The surface that this binder covered was made of a few strands, rich in aromatic side chains, and the loops beside them. It belonged to a CENP-V/GFA domain-containing protein from Paenibacillus, possibly one domain of a longer chain.

The target sequence was: MAENPCPVLNGGHRMVMKGSASRVEDDATGERLSGFYNANFYQCSGCGEYLIATGSPHNGTGHYIADYFTQGAIVSGKSQNGAWVFRVNKNLVRYIAASSLPGYTFV

The binder was a nanobody, which started as: QVQLQESGGGLVQAGGSLRLSCAASGSVSNIDVMGWYRQAPGKQREFVAISHNGLTAVAGSVKGRFTISRDNAKNTVYLQMNSLEPEDTAVYYCNVIDEFSRYWGQGTQVTVSA

Here is the predicted structure of the unmutated complex.
Amino acid sequence: MAENPCPVLNGGHRMVMKGSASRVEDDATGERLSGFYNANFYQCSGCGEYLIATGSPHNGTGHYIADYFTQGAIVSGKSQNGAWVFRVNKNLVRYIAASSLPGYTFV
Amino acid sequence: QVQLQESGGGLVQAGGSLRLSCAASGSVSNIDVMGWYRQAPGKQREFVAISHNGLTAVAGSVKGRFTISRDNAKNTVYLQMNSLEPEDTAVYYCNVIDEFSRYWGQGTQVTVSA
Repeated sequence: MAENPCPVLNGGHRMVMKGSASRVEDDATGERLSGFYNANFYQCSGCGEYLIATGSPHNGTGHYIADYFTQGAIVSGKSQNGAWVFRVNKNLVRYIAASSLPGYTFV
Repeated sequence: QVQLQESGGGLVQAGGSLRLSCAASGSVSNIDVMGWYRQAPGKQREFVAISHNGLTAVAGSVKGRFTISRDNAKNTVYLQMNSLEPEDTAVYYCNVIDEFSRYWGQGTQVTVSA
């Protein structure tokens, strides 16, 4: 069973790539997080939950930042000309392979 | 700058009903997700209901009793709570995602007496 099931899809999340995460910053300090220079963000087509992951999780690579409401890793995101900057709570970031995340399918 | 205004909480006897509202105002651009969470004393905040892209879901513990709806023209989400039980006593929080930023309401108390 997925640790964070989708309440809308009644099971796993279906994560759709929404764009590049051009910059991921620690919300507390404003400093750019090391290792997130080549990241994308994804949104569940059911519940709307976001996930930021480095690399290409649809190809089985990358770290991730999970964000369902009770975890709150992603604090905010802003777009300028298609480039997205995210603020995250670095203490809630998970550093595991996104391809190994139970209950998430990346499209 | 999105402000959330919750209303409709209060004290109700078991078996009663309440309707919560949450209106989003301010610099609203593209409200994507609207939902409700609750937190009882001594417990973690838990999911209650969500609305995204015309799809809705409620937590299993309230299925059949609570219904979420929204009015996109008014940027307002509603939670109809029927057949209330003392276990539903909590502070209820509105949550909104607008352009990938999360906003939380200040919460509205719901108290269900036996």

All structures were computed, and every verdict on binding came from prediction, without measurement. Residues are numbered sequentially along each chain, with no antibody scheme. Every replacement was made in the binder, on the running best, which at first was the starting design.

Leu55Tyr, in CDR2, was predicted to bind worse. The leucine had rested against the target's Val8. The variant could not be placed reliably, so the contacts did not explain the loss.

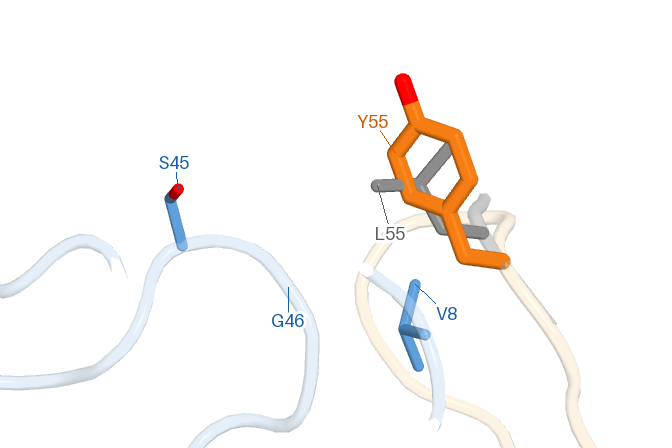
Leu55Tyr is shown near the target's Val8, Ser45 and Gly46, with the old side chain gray, the new one orange and target residues blue. In every panel, a dashed line is a polar contact in that particular model; the discussion ignores those that don't recur across predictions.

Leu55Ile, Ala57Val, Phe100Lys and Ser101Ala together were disfavored by the calculation. In CDR3, Phe100 had lain among the target's Phe41, Tyr50 and Trp84, and Ser101 had hydrogen-bonded to the target's Gly77 backbone. A charged lysine might suit that aromatic patch poorly, but the pose was uncertain and no replacement could be singled out.

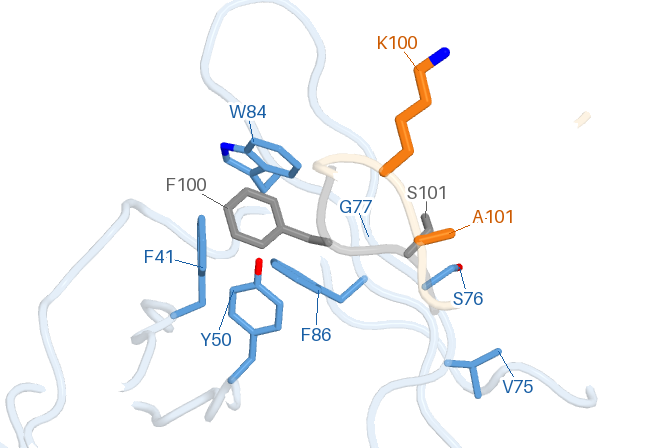
Phe100Lys and Ser101Ala are laid onto the earlier pose, near the target's Phe41, Tyr50, Gly77 and Trp84.

With Val33Met, Leu55Trp, Asn95Arg and Phe100Gly, computed binding went down. Val33 had only grazed the target, and Asn95 had no consistent partner. Glycine removed the side chain that had covered the aromatic patch, a plausible cost, though no dependable pose emerged to support that reading.

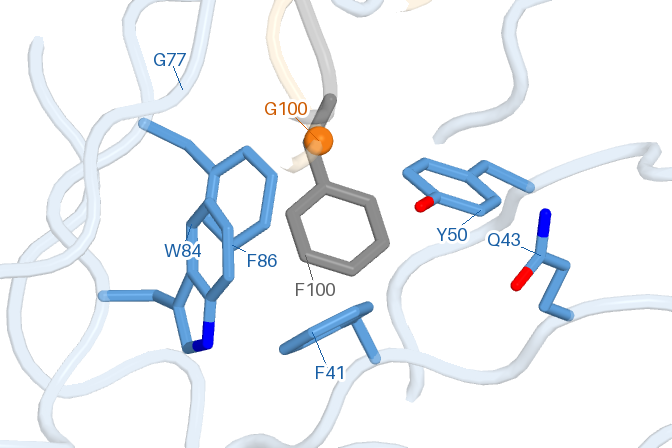
Phe100Gly is shown with the target's Phe41, Tyr50, Trp84 and Phe86.

Ser101Phe left predicted binding about the same. The ring kept the serine's contact with the target's Ser76 and added Gly77 and Trp84, but the hydrogen bond to Gly77 was gone. The gain and loss may have canceled, and the starting design remained the running best.

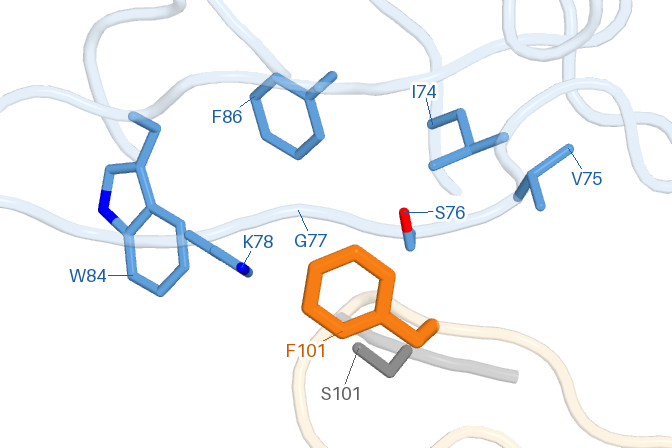
Ser101Phe is shown beside the target's Ser76, Gly77 and Trp84.

Ala57Thr, in CDR2, came out level in the prediction and was not kept. Alanine had touched the target's Pro7 and Val8, whereas threonine touched only Val8. The binder shifted, bringing its Phe100 against the target's Gly77 and Phe86 while losing contacts elsewhere, including that of framework Tyr37 with the target's Phe69.

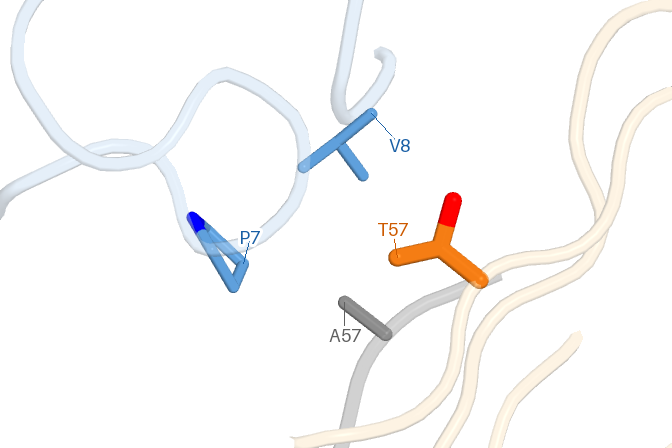
Ala57Thr is shown beside the target's Pro7 and Val8.

The combination of Asp32Asn, Val33Asn, Ala57Val and Asn95Glu was expected to hurt. Asp32, in CDR1, had hydrogen-bonded to the target's Gln43. Asparagine could in principle do likewise, but without a trustworthy pose the cause stayed open.

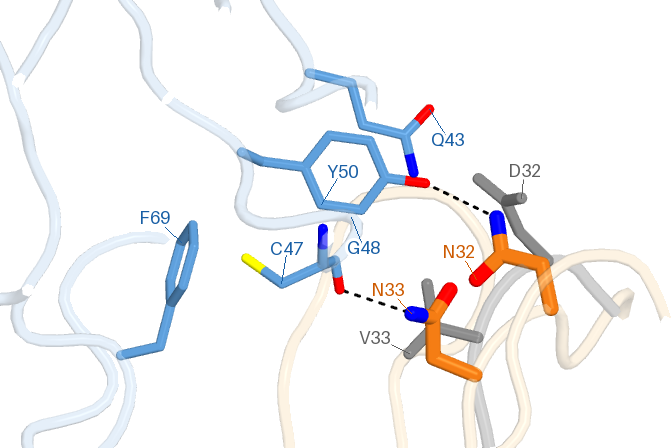
Asp32Asn and Val33Asn are shown near the target's Gln43, Cys47 and Gly48.

Arg102Gln, in CDR3, made little difference to computed binding and was set aside. Arginine had formed a salt bridge with the target's Asp67, which neutral glutamine could not do. This suggested that the charge was dispensable, although the variant's placement was uncertain.

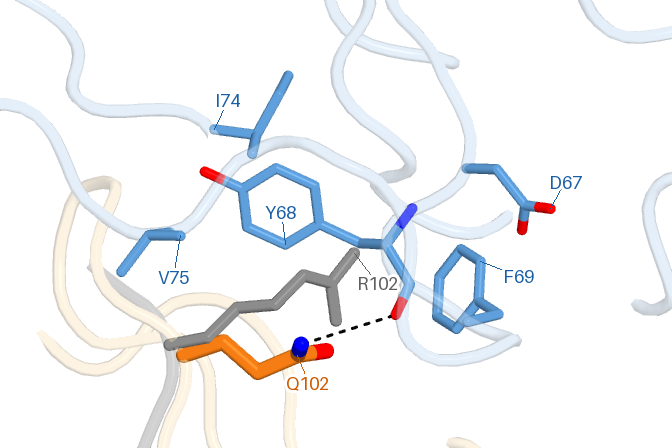
Arg102Gln is shown near the target's Asp67, Tyr68 and Phe69.

A variant carrying Asp32Tyr, His52Phe, Leu55Ile and Ala57Ile came out behind in the prediction. His52, in CDR2, had nestled against the target from Ser45 to Gly48, hydrogen-bonding to the backbones of Gly46 and Gly48. Phenylalanine lacks the ring nitrogens for such bonds, but it did not come alone, and no clear pose was found.

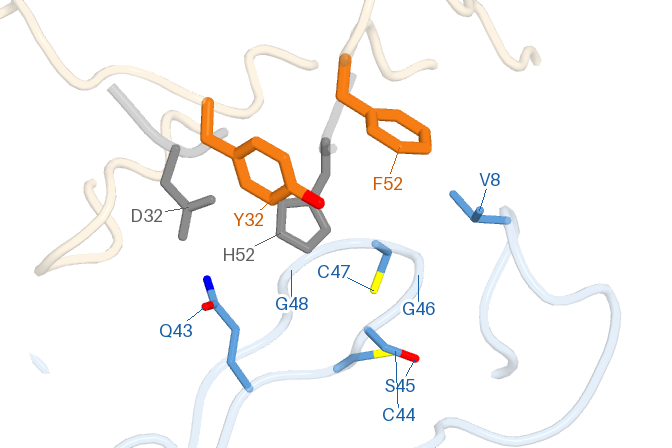
His52Phe and Asp32Tyr are shown with the target's Gln43 to Gly48.

His52Trp, Ile97Tyr, Phe100Leu and Arg102Trp were jointly predicted to bind worse. All had been contact positions, with Ile97 of CDR3 leaning on the target's Tyr50. The bulky new rings may have crowded the interface, but the model settled on no arrangement that could show it.

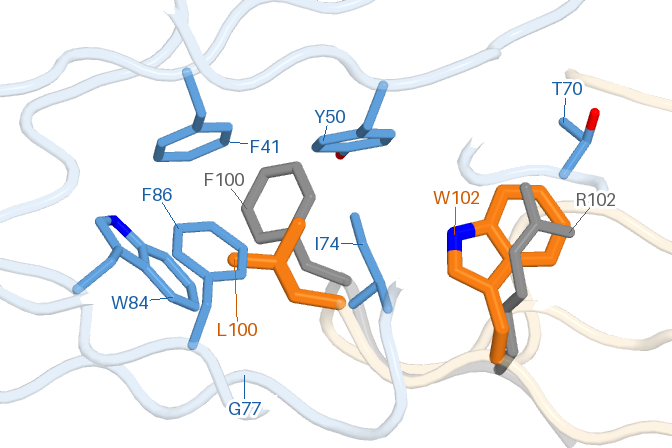
Phe100Leu and Arg102Trp are shown near the target's Phe41, Tyr50, Ile74 and Trp84.

Phe100Val was favored by the calculation and became the running best. Valine kept the contacts with the target's Phe41, Tyr50 and Trp84 and reached Phe86 too, lying against Gly77 without the former backbone hydrogen bond. The binder's Glu99 backbone gained a hydrogen bond to the target's Tyr50, while Ile97 lost touch with that ring. A compact, branched side chain seemed to fit among the aromatics better than another ring did.

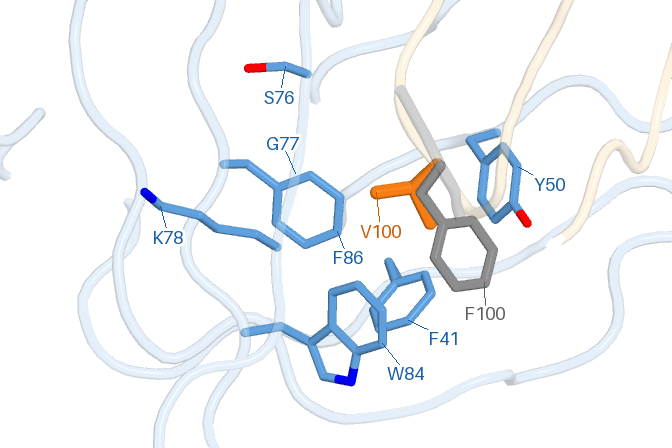
Phe100Val is shown among the target's Phe41, Tyr50, Trp84 and Phe86.

With Arg102Leu, computed binding went up, and the replacement was carried forward. In the running best, arginine had made salt bridges with the target's Glu49 and Asp67 and a backbone hydrogen bond with Val75. Leucine instead met the target's Tyr50 and Ile74, and its backbone paired with Gly77. The pose moved, returning the binder's Ile97 to Tyr50 and drawing Val100 off it. Burying nonpolar surface may have been worth more here than pairing charges, which water readily competes for.

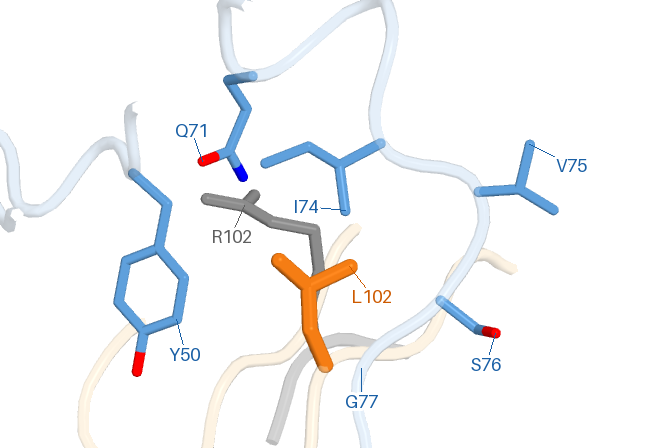
Arg102Leu is shown near the target's Tyr50, Ile74 and Gly77, with the old binder laid onto the new pose.

Val28Ile, Ile50Val, Asp98Tyr and Ser101Thr together came out ahead in the prediction and were all kept. Neither Ile28 nor Tyr98 had a consistent partner, and the binder's Val50 only brushed the target's Cys47, which isoleucine had pressed against. Thr101 sat against the target's Ser76 and hydrogen-bonded to the Gly77 backbone, where serine had by then been making only glancing contact. The pose shifted again, setting the binder's Tyr37 against the target's Phe69 and Val100 against Phe41 and Tyr50, while Leu102 left Tyr50 and Gly77. No single replacement could take the credit.

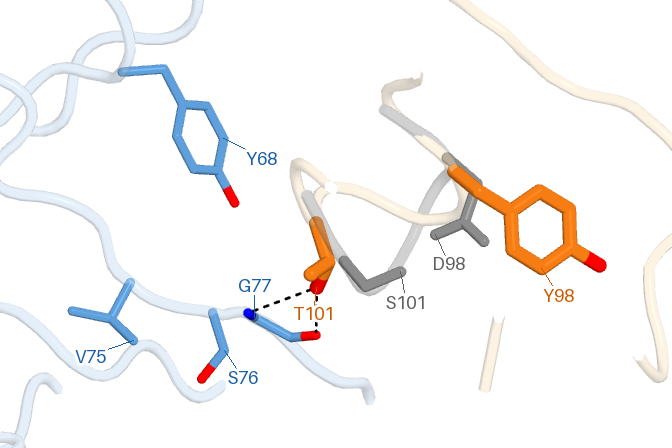
Ser101Thr and Asp98Tyr are shown with the target's Tyr68, Ser76 and Gly77, the old binder laid onto the new pose.

Val100Phe with Thr101Ala was disfavored by the calculation. Phenylalanine touched the same target residues as valine, but lacked its backbone hydrogen bond to Tyr68. Alanine traded the target's Ser76 and the Gly77 hydrogen bond for contact with Val75, and the binder's Leu102 also lost hold of Tyr68. The result agreed with the earlier preference for valine, though either replacement could have contributed.

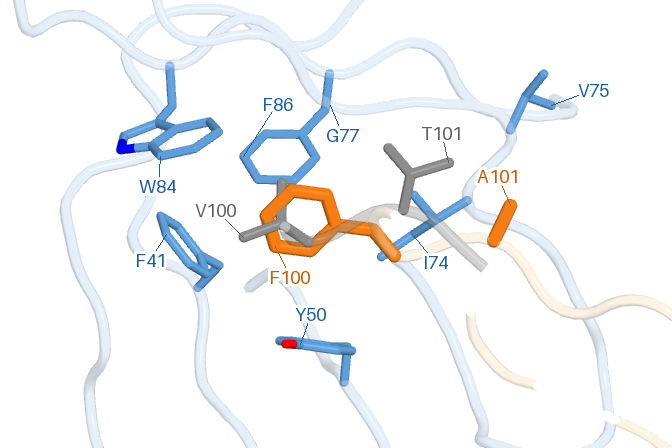
Val100Phe and Thr101Ala are shown near the target's Phe41, Tyr50, Val75 and Trp84.

Ala57Gly with Thr101Gln was predicted to bind better and became the running best. Glycine loosened the contact that alanine had made with the target's Pro7 and Val8. Glutamine, like threonine, lay against the target's Ser76 and hydrogen-bonded to the Gly77 backbone. These contacts offered no clear reason for the gain.

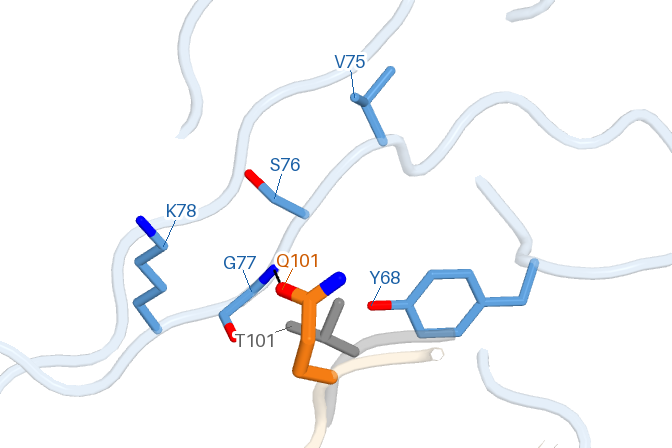
Thr101Gln is shown beside the target's Ser76 and Gly77.

Val100Arg came out far behind in the prediction. Arginine kept the target's Trp84 but left Phe41, Tyr50 and Phe86, reaching over to Lys18 and hydrogen-bonding to its backbone. The binder moved, and its Tyr37 and Ile97 both came off the target's Phe69. The aromatic patch apparently could not accommodate a long, charged side chain.

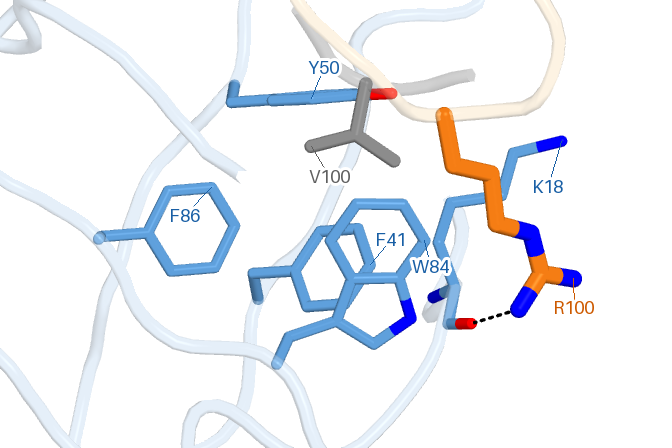
Val100Arg is shown with the target's Lys18, Phe41, Tyr50, Trp84 and Phe86.

Leu102Tyr sent computed binding down sharply. Leucine had by now settled against the target's Tyr68 and Phe69, with its backbone hydrogen-bonded to Tyr68, whereas tyrosine met only Ile74. The neighbors suffered too, as the binder's Ile97 lost Phe69, and Val100 and Gln101 lost their hydrogen bonds to the target's Tyr68 and Gly77. The rigid ring probably fitted badly enough to unsettle this stretch of CDR3.

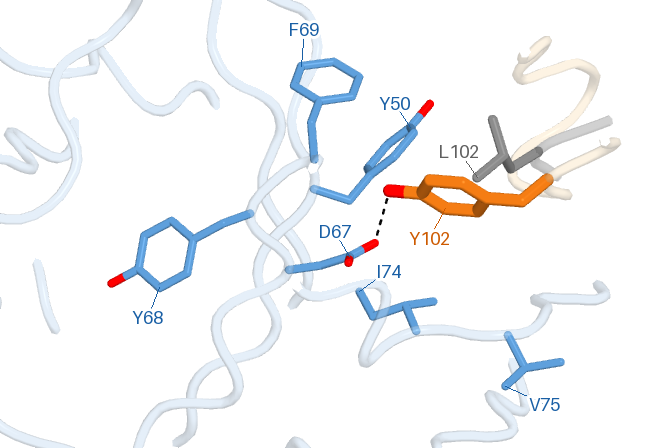
Leu102Tyr is shown near the target's Tyr68, Phe69 and Ile74.

The best design overall carried Val28Ile, Ile50Val, Ala57Gly, Asp98Tyr, Phe100Val, Ser101Gln and Arg102Leu. It was predicted to bind far better than the start, with a confidently modelled interface.

Its sequence was: QVQLQESGGGLVQAGGSLRLSCAASGSISNIDVMGWYRQAPGKQREFVAVSHNGLTGVAGSVKGRFTISRDNAKNTVYLQMNSLEPEDTAVYYCNVIYEVQLYWGQGTQVTVSA

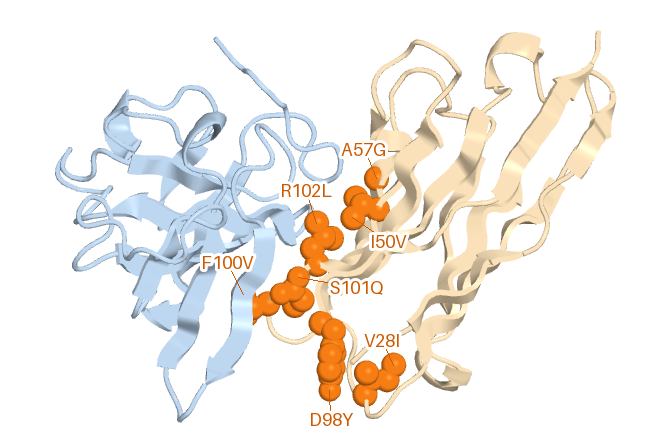
The final complex is shown with the target pale blue, the binder pale orange and the side chains that differ from the start as orange spheres.

What the predictions favored against this target was a CDR3 with modestly sized nonpolar side chains against the target's rings. The clearest cases were valine at binder position 100, among the target's Phe41, Tyr50, Trp84 and Phe86, and leucine at 102, against Tyr68 and Phe69. Between them, the better designs had threonine or glutamine hydrogen-bonding to the target's Gly77 backbone, although neither was tested alone.

Around that core, the binder's Ile97, Tyr37 and Trp104 gathered on the target's Phe69, and its Phe47 and Leu55 covered Pro7 and Val8. The binder's polar Asp32 and His52 held the target's Gln43 and the Gly46 and Gly48 backbones, and were replaced only within groups that fared worse. The calculation argued most strongly against arginine at 100 and tyrosine at 102, and also against tyrosine at 55. At both 100 and 102, it preferred a compact, branched hydrocarbon to the aromatic or charged side chains tried in its place.